# Nanobody variants against a bacterial histidine kinase

Target, a bacterial histidine kinase: MNSKILLVDDEPNVISALARSLFDEPYEILSELSGEMALETLRETPVKVVVSDEKMARMSGSEFLSQVRELYPHTVRIMLTGHATLDAAMRAVNEGEIYRFFSKPWDDTVLKFAIRSAIEKFDLEEENRRLLATLRQQSLEIKVLEKRYPGITRVEKDDRGALVLPDISDVDLHAMLTECDSEAVS

Starting nanobody, numbered sequentially along its chain: EVQVVESGGGLVQPGGSLRLSCAASGFTFDSLLRFIAWYRQAPGNQHERVAIIFGDGDTEYPDSVKGRFTISRDNAKNTGYLQMNSLKSEDTAVYYCARGDIAGRSGPEDFYWGQGTQVTVSS

Computed backbone of the complex, before any changes:
Amino acid sequence: MNSKILLVDDEPNVISALARSLFDEPYEILSELSGEMALETLRETPVKVVVSDEKMARMSGSEFLSQVRELYPHTVRIMLTGHATLDAAMRAVNEGEIYRFFSKPWDDTVLKFAIRSAIEKFDLEEENRRLLATLRQQSLEIKVLEKRYPGITRVEKDDRGALVLPDISDVDLHAMLTECDSEAVS
Amino acid sequence: EVQVVESGGGLVQPGGSLRLSCAASGFTFDSLLRFIAWYRQAPGNQHERVAIIFGDGDTEYPDSVKGRFTISRDNAKNTGYLQMNSLKSEDTAVYYCARGDIAGRSGPEDFYWGQGTQVTVSS
Repeated sequence: MNSKILLVDDEPNVISALARSLFDEPYEILSELSGEMALETLRETPVKVVVSDEKMARMSGSEFLSQVRELYPHTVRIMLTGHATLDAAMRAVNEGEIYRFFSKPWDDTVLKFAIRSAIEKFDLEEENRRLLATLRQQSLEIKVLEKRYPGITRVEKDDRGALVLPDISDVDLHAMLTECDSEAVS
Repeated sequence: EVQVVESGGGLVQPGGSLRLSCAASGFTFDSLLRFIAWYRQAPGNQHERVAIIFGDGDTEYPDSVKGRFTISRDNAKNTGYLQMNSLKSEDTAVYYCARGDIAGRSGPEDFYWGQGTQVTVSS
């Protein structure tokens, strides 16, 4: 599945310039001219990175990105800002509202690197969430085994500190493994 | 349905000129995010982009054709053009017009391609 990013700016010429800077990049570019339309797009199509202008009519970039943080907390947020709002953008980074900001005009090489890094951040966090979910599933399977066969996961040692394994039959072991699969799924 | 049709290819001597046309239906050049591009492929080679024009009028060319090729468009006719001057034997290839939208694409497979027009530069 190819990575998707969303560009949001109420100035079409800025969207065009951003898209040109990113034309040969290995991800799909979506764009919207307002925060409202961008939220509709996000409901239908997950994206890894949002790049939004700060000054937009009706819904500001700050309002938009705040809603993205609440509704899509894993999506990485980048703000594109003019010089007059630089201090606000720095506070937003320090407070965790956005991942990074850029002033206009931007350096194409820096922009490409930042978006690639944002995609990598999303991908690493997604993999971490997947691995944690796998560990939780395995933990539940162990709890089911202990409930059904008390002592099966308990480690015992003899007088010399060697590990002693509980005595279980092959039939019981097979049955326990089959049962853990079915209970853990629910 | 979107259709893209190239024309204007042919045989020309080295140093000559050709003008390729790229007509489309079902897809208009009415957005800053839409582009027209020309690619070429010689036998045994991969596709090479030789010109692109964006919705805001900006153009890009690789060094191999810069100064010799000029891309343009006529929005009223929904047609793009490639003016090729000072042609060389290494310009011999099938030339393809590609049209698309920068937004919502993931690569050349999502472009609208024509069938190609042969350009042969030979004495």

All structures and binding outcomes here were computed, with no measured affinities behind them.

## CDR3 and CDR1 beside the target's strand and helix

The first design made the change G104N in CDR3, where glycine shared a backbone hydrogen bond with target I29. It ranked far better than the start and became the template. Asparagine kept that bond and added others to the backbone and side chain of target S31, while binder I102 and A103 gained packing on target R20 and I29, respectively. Both the bonds and a better-seated loop may have contributed.

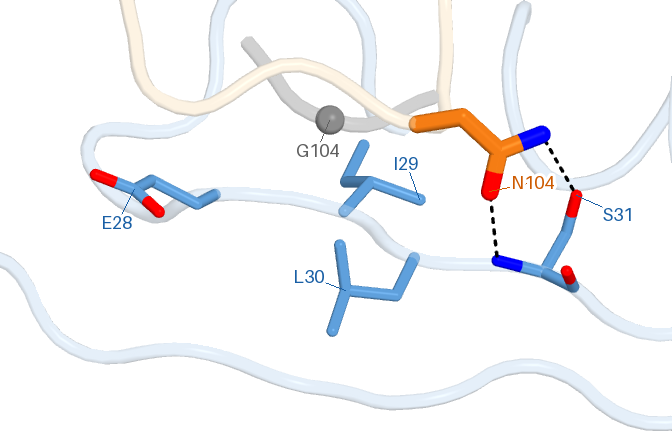
G104N beside target E28, I29, L30 and S31, with the old side chain gray, the new one orange and target residues blue. In every panel, a dashed line is a polar contact in that particular model; the text counts only contacts that most of the models share.

S106F replaced a CDR3 serine that only grazed target N2 and E28. Binding was predicted to weaken, so serine stayed. The ring lay against target K4, E28 and L30, but binder F54 lost contact with target F23, and binder I102 with target R20. Accommodating bulk here probably disturbed more useful packing elsewhere.

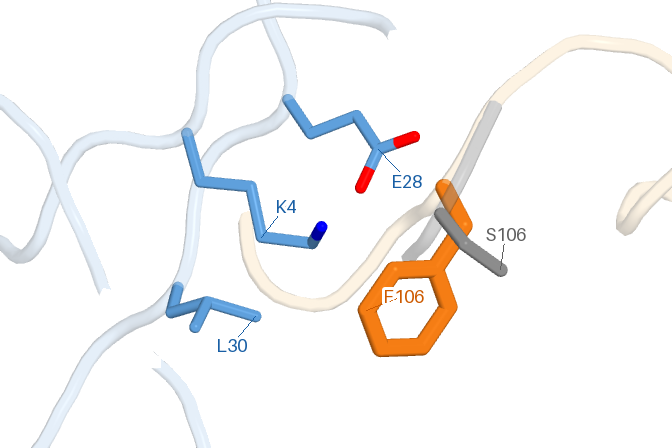
S106F with target K4, E28 and L30.

In CDR1, L33I altered a leucine resting on S16 of the target helix. This design ranked lower and was set aside. Isoleucine still touched S16, so the contacts did not explain the drop; branching closer to the backbone may have fitted less well.

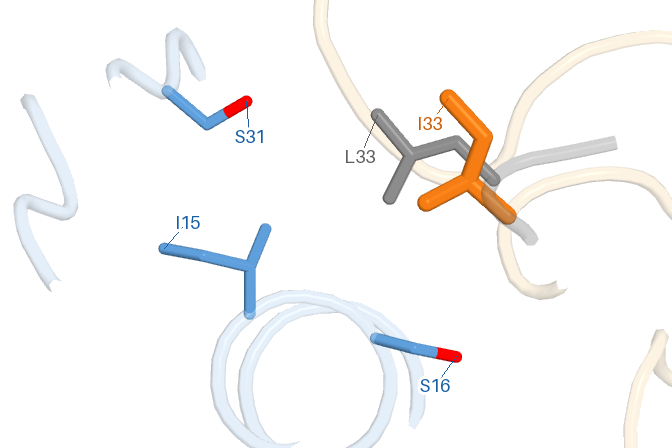
L33I near target I15, S16 and S31.

L33F exchanged the same leucine, on target S16, for an aromatic residue. The design was predicted to bind more tightly and became the template. Phenylalanine covered target P12, I15 and S16, suggesting that a broad nonpolar face suited this patch. CDR3 contacts shifted too: binder A103 gained backbone hydrogen bonds to target S31, while A103 and N104 gave up interactions with target I29.

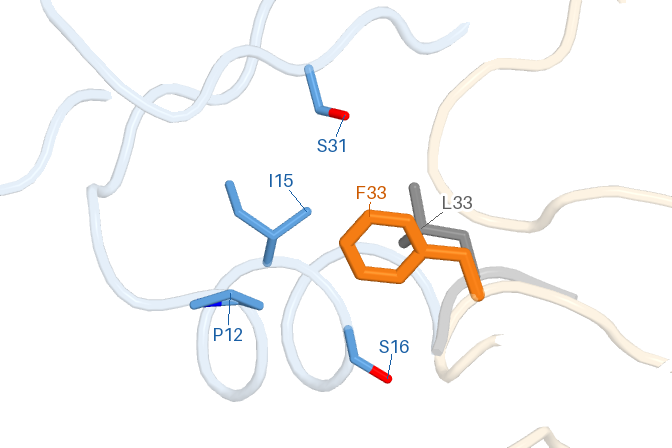
L33F with target P12, I15, S16 and S31.

Back in CDR3, N104T replaced the asparagine hydrogen-bonded to target S31. By the model, this design was less likely to bind, and N104 was retained. Threonine only brushed target I29 and S31, and binder R105 lost its packing on I29. The short, branched side chain may have sat poorly in the loop.

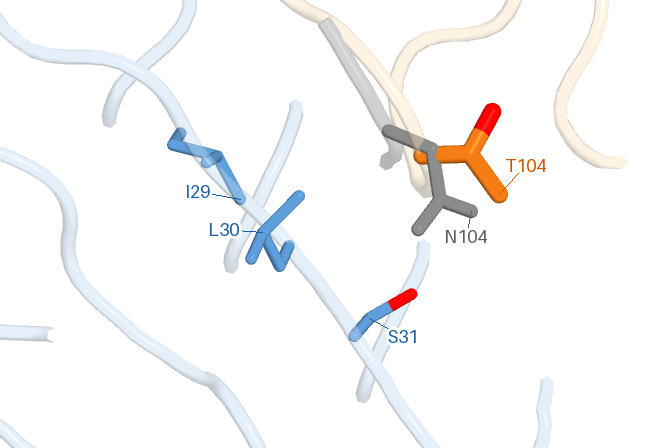
N104T beside target I29, L30 and S31.

## Around target R20 and F23

I102L rearranged a CDR3 side chain lying across target S16, A19 and F23. The ranking hardly moved, and the template kept isoleucine. Leucine held those contacts and added target R20. Binder R105 gained a bond to the backbone of target A19 but lost packing on I29, and binder N104 lost one bond to target S31. Gains and losses plausibly cancelled.

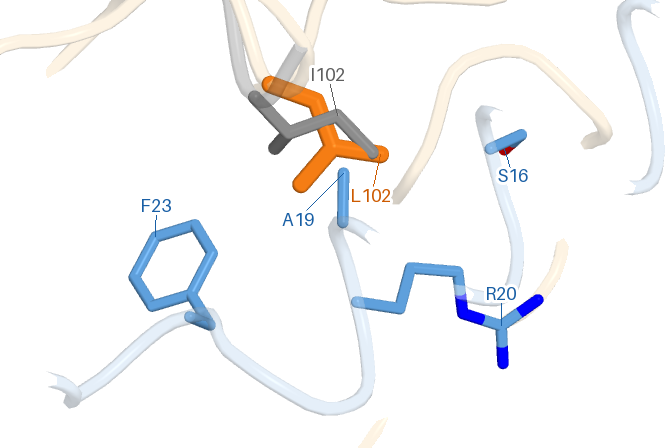
I102L with target S16, A19, R20 and F23.

F54E put an acid in CDR2 where phenylalanine had leaned on target R20. It ranked far worse and was dropped. The model could not place the nanobody reliably, leaving no contacts to read. Although glutamate can pair with arginine, this position probably needed the ring's nonpolar surface, and binder D56 and D58 already supplied negative charge nearby.

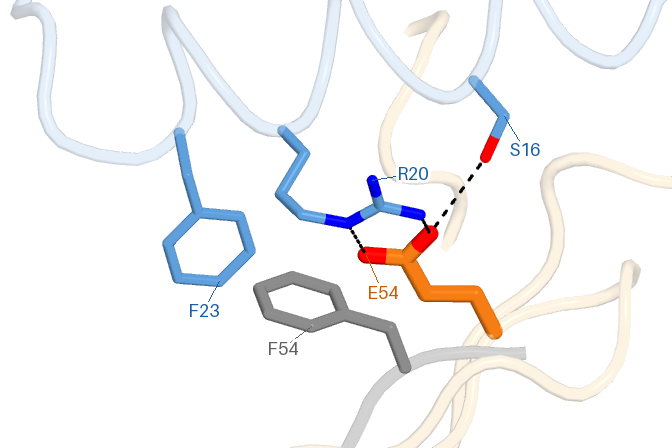
F54E near target S16, R20 and F23.

F35L changed a CDR1 residue in contact with target F23. Predicted binding was weaker, so F35 stayed. Leucine still reached F23, but binder I102 traded target S16 for R20, and binder S106 lost a hydrogen bond to target E28. The larger ring likely filled the space beside F23 better.

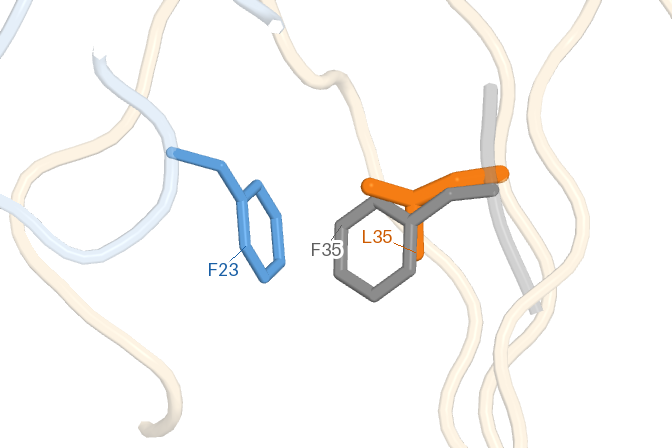
F35L beside target F23.

R105W replaced a CDR3 arginine that hydrogen-bonded to the backbone of target L22 and F23, lay against F23 and I29, and paired backbones with I29. The design ranked far lower and was not kept. No dependable bound structure emerged. Tryptophan offered bulk but presumably lacked arginine's flexible reach and multiple hydrogen-bond donors.

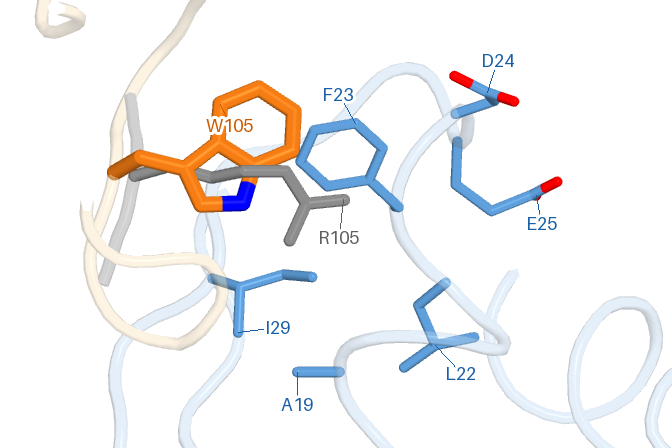
R105W among target A19, L22, F23, D24, E25 and I29.

## The middle of CDR3

N104Y put tyrosine in place of the asparagine bonded to target S31. Predicted binding was about the same, and the template was unchanged. Tyrosine merely skimmed target I29, L30 and S31. The S31 bonds therefore seemed dispensable, and the differences among glycine, threonine and asparagine may have owed more to loop shape.

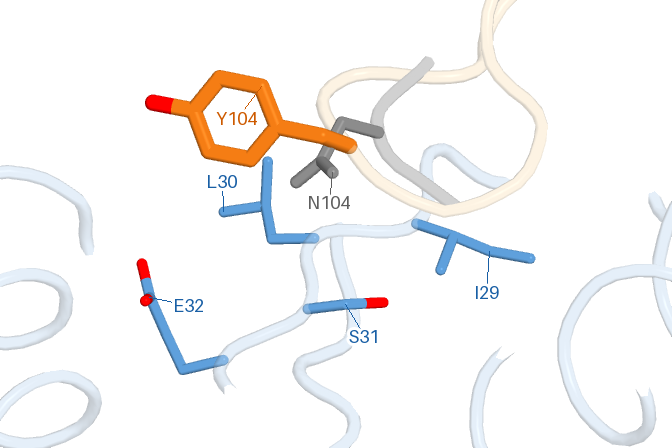
N104Y with target I29, L30, S31 and E32.

R105I substituted a branched hydrocarbon for the arginine spanning target L22, F23 and I29. The model judged binding far less likely, and arginine remained. Again, the complex could not be placed with confidence. Two differently shaped hydrophobic replacements had now fared badly, suggesting that arginine's bonds to the target backbone mattered.

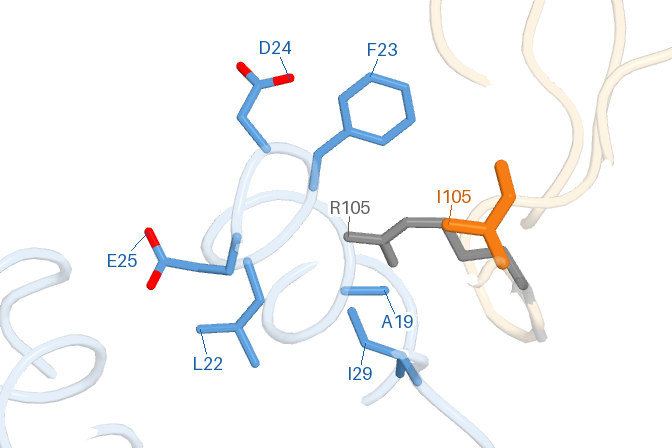
R105I among target A19, L22, F23, D24, E25 and I29.

## CDR2 facing the target helix

D58V exchanged an aspartate, salt-bridged to target R20, for a small nonpolar residue. The change was predicted to strengthen binding and was carried into the template. Valine packed against R20 instead. With binder D56 available to pair with that arginine, a second acid may have been worth less than nonpolar contact, which carries a smaller cost for shedding water.

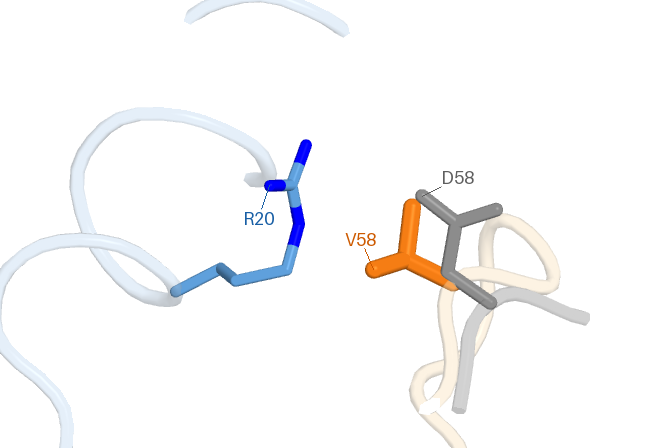
D58V beside target R20.

I52Y enlarged a CDR2 residue touching target F23. This design ranked far worse, and I52 stayed. Tyrosine also touched F23, but binder R105 lost its packing there while gaining a bond to the backbone of target E25. Binder S106 lost its bond to target E28. The larger side chain may have crowded the cluster around F23.

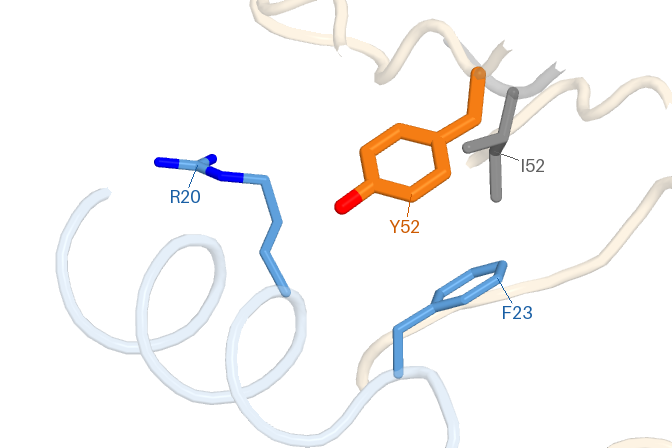
I52Y with target R20 and F23.

## CDR1 and CDR3 near target E28 to S31

F33W widened the CDR1 ring covering target P12, I15 and S16. It ranked level with the template, which kept phenylalanine. Tryptophan retained those contacts, reached target S31 and L33, and hydrogen-bonded to the backbone of P12, while binder N104 lost one bond to S31. Phenylalanine had apparently covered the useful part of this patch already.

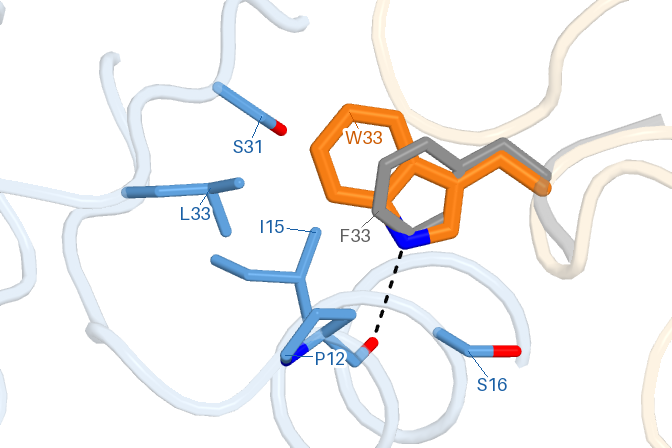
F33W with target P12, I15, S16, S31 and L33.

S106G removed a CDR3 side chain that, in this template, touched and hydrogen-bonded to target E28. Tighter binding was predicted, and the change was adopted. Glycine made little contact with E28, and binder N104 lost its bonds to target S31, but binder R105 gained bonds to the backbone of target E25 and Y27. A smaller, more flexible neighbor may have let the arginine settle more closely.

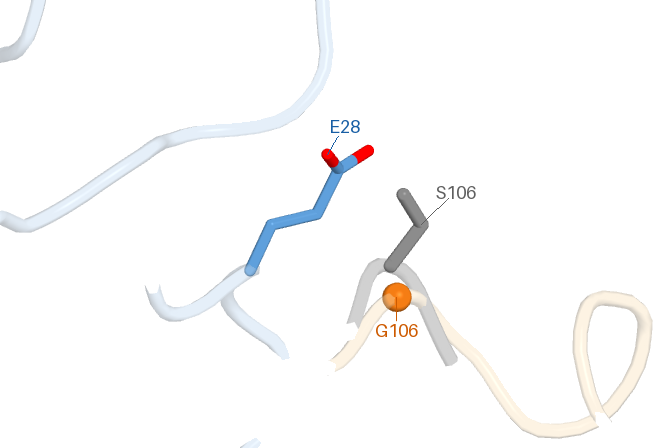
S106G beside target E28.

N104Y was then made on this template, where asparagine only grazed target I29, L30 and S31. The ranking was essentially unchanged, so N104 stayed. Tyrosine now packed against target L30 and S31 and hydrogen-bonded to E32 and the S31 backbone. The contacts did not explain why these additions brought no predicted gain.

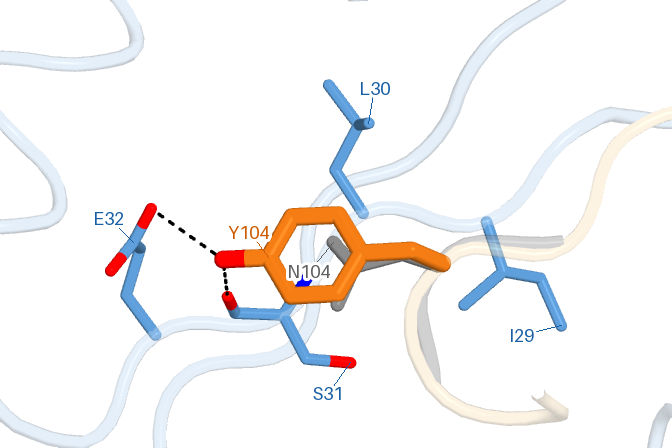
N104Y in the G106 template, with target I29, L30, S31 and E32.

## The whole interface

The best design carried G104N, L33F, D58V and S106G. It ranked far better than the start, and its interface was modelled with confidence.

Its sequence: EVQVVESGGGLVQPGGSLRLSCAASGFTFDSLFRFIAWYRQAPGNQHERVAIIFGDGVTEYPDSVKGRFTISRDNAKNTGYLQMNSLKSEDTAVYYCARGDIANRGGPEDFYWGQGTQVTVSS

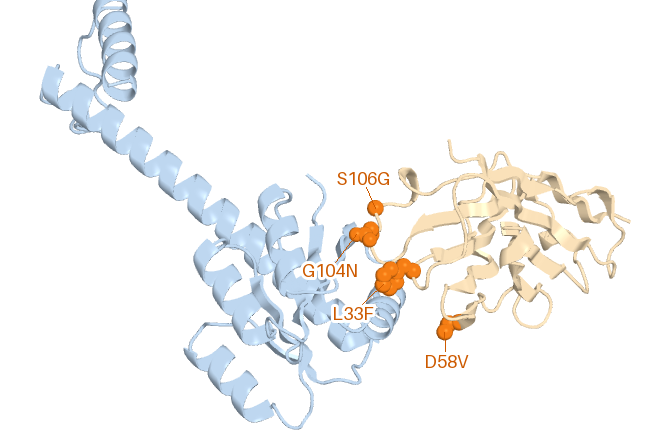
The final complex, with the target pale blue, the binder pale orange and side chains that differ from the start as orange spheres.

The predictions favored a binder built around target F23 and R20. Binder F35, R49, I52, F54, I102, R105 and F111 surrounded F23, with R49 also salt-bridged to target D24. Aromatic rings were preferred at binder positions 35 and 54, isoleucine over tyrosine at 52, and either isoleucine or leucine at 102. Target R20 was best served by one acid, binder D56, with nonpolar packing from F54, V58 and I102.

Elsewhere on the binder, the model favored arginine at 105 to bond with the target backbone, glycine at 106, and an aromatic residue at 33 over target P12, I15 and S16. Position 104 accepted asparagine or tyrosine, while glycine and threonine ranked below asparagine. The predictions argued most strongly against an acid at 54, tyrosine at 52 and hydrophobic replacements for R105, and also against bulk at 106. Extra contacts at the edge of the site did not by themselves improve predicted binding.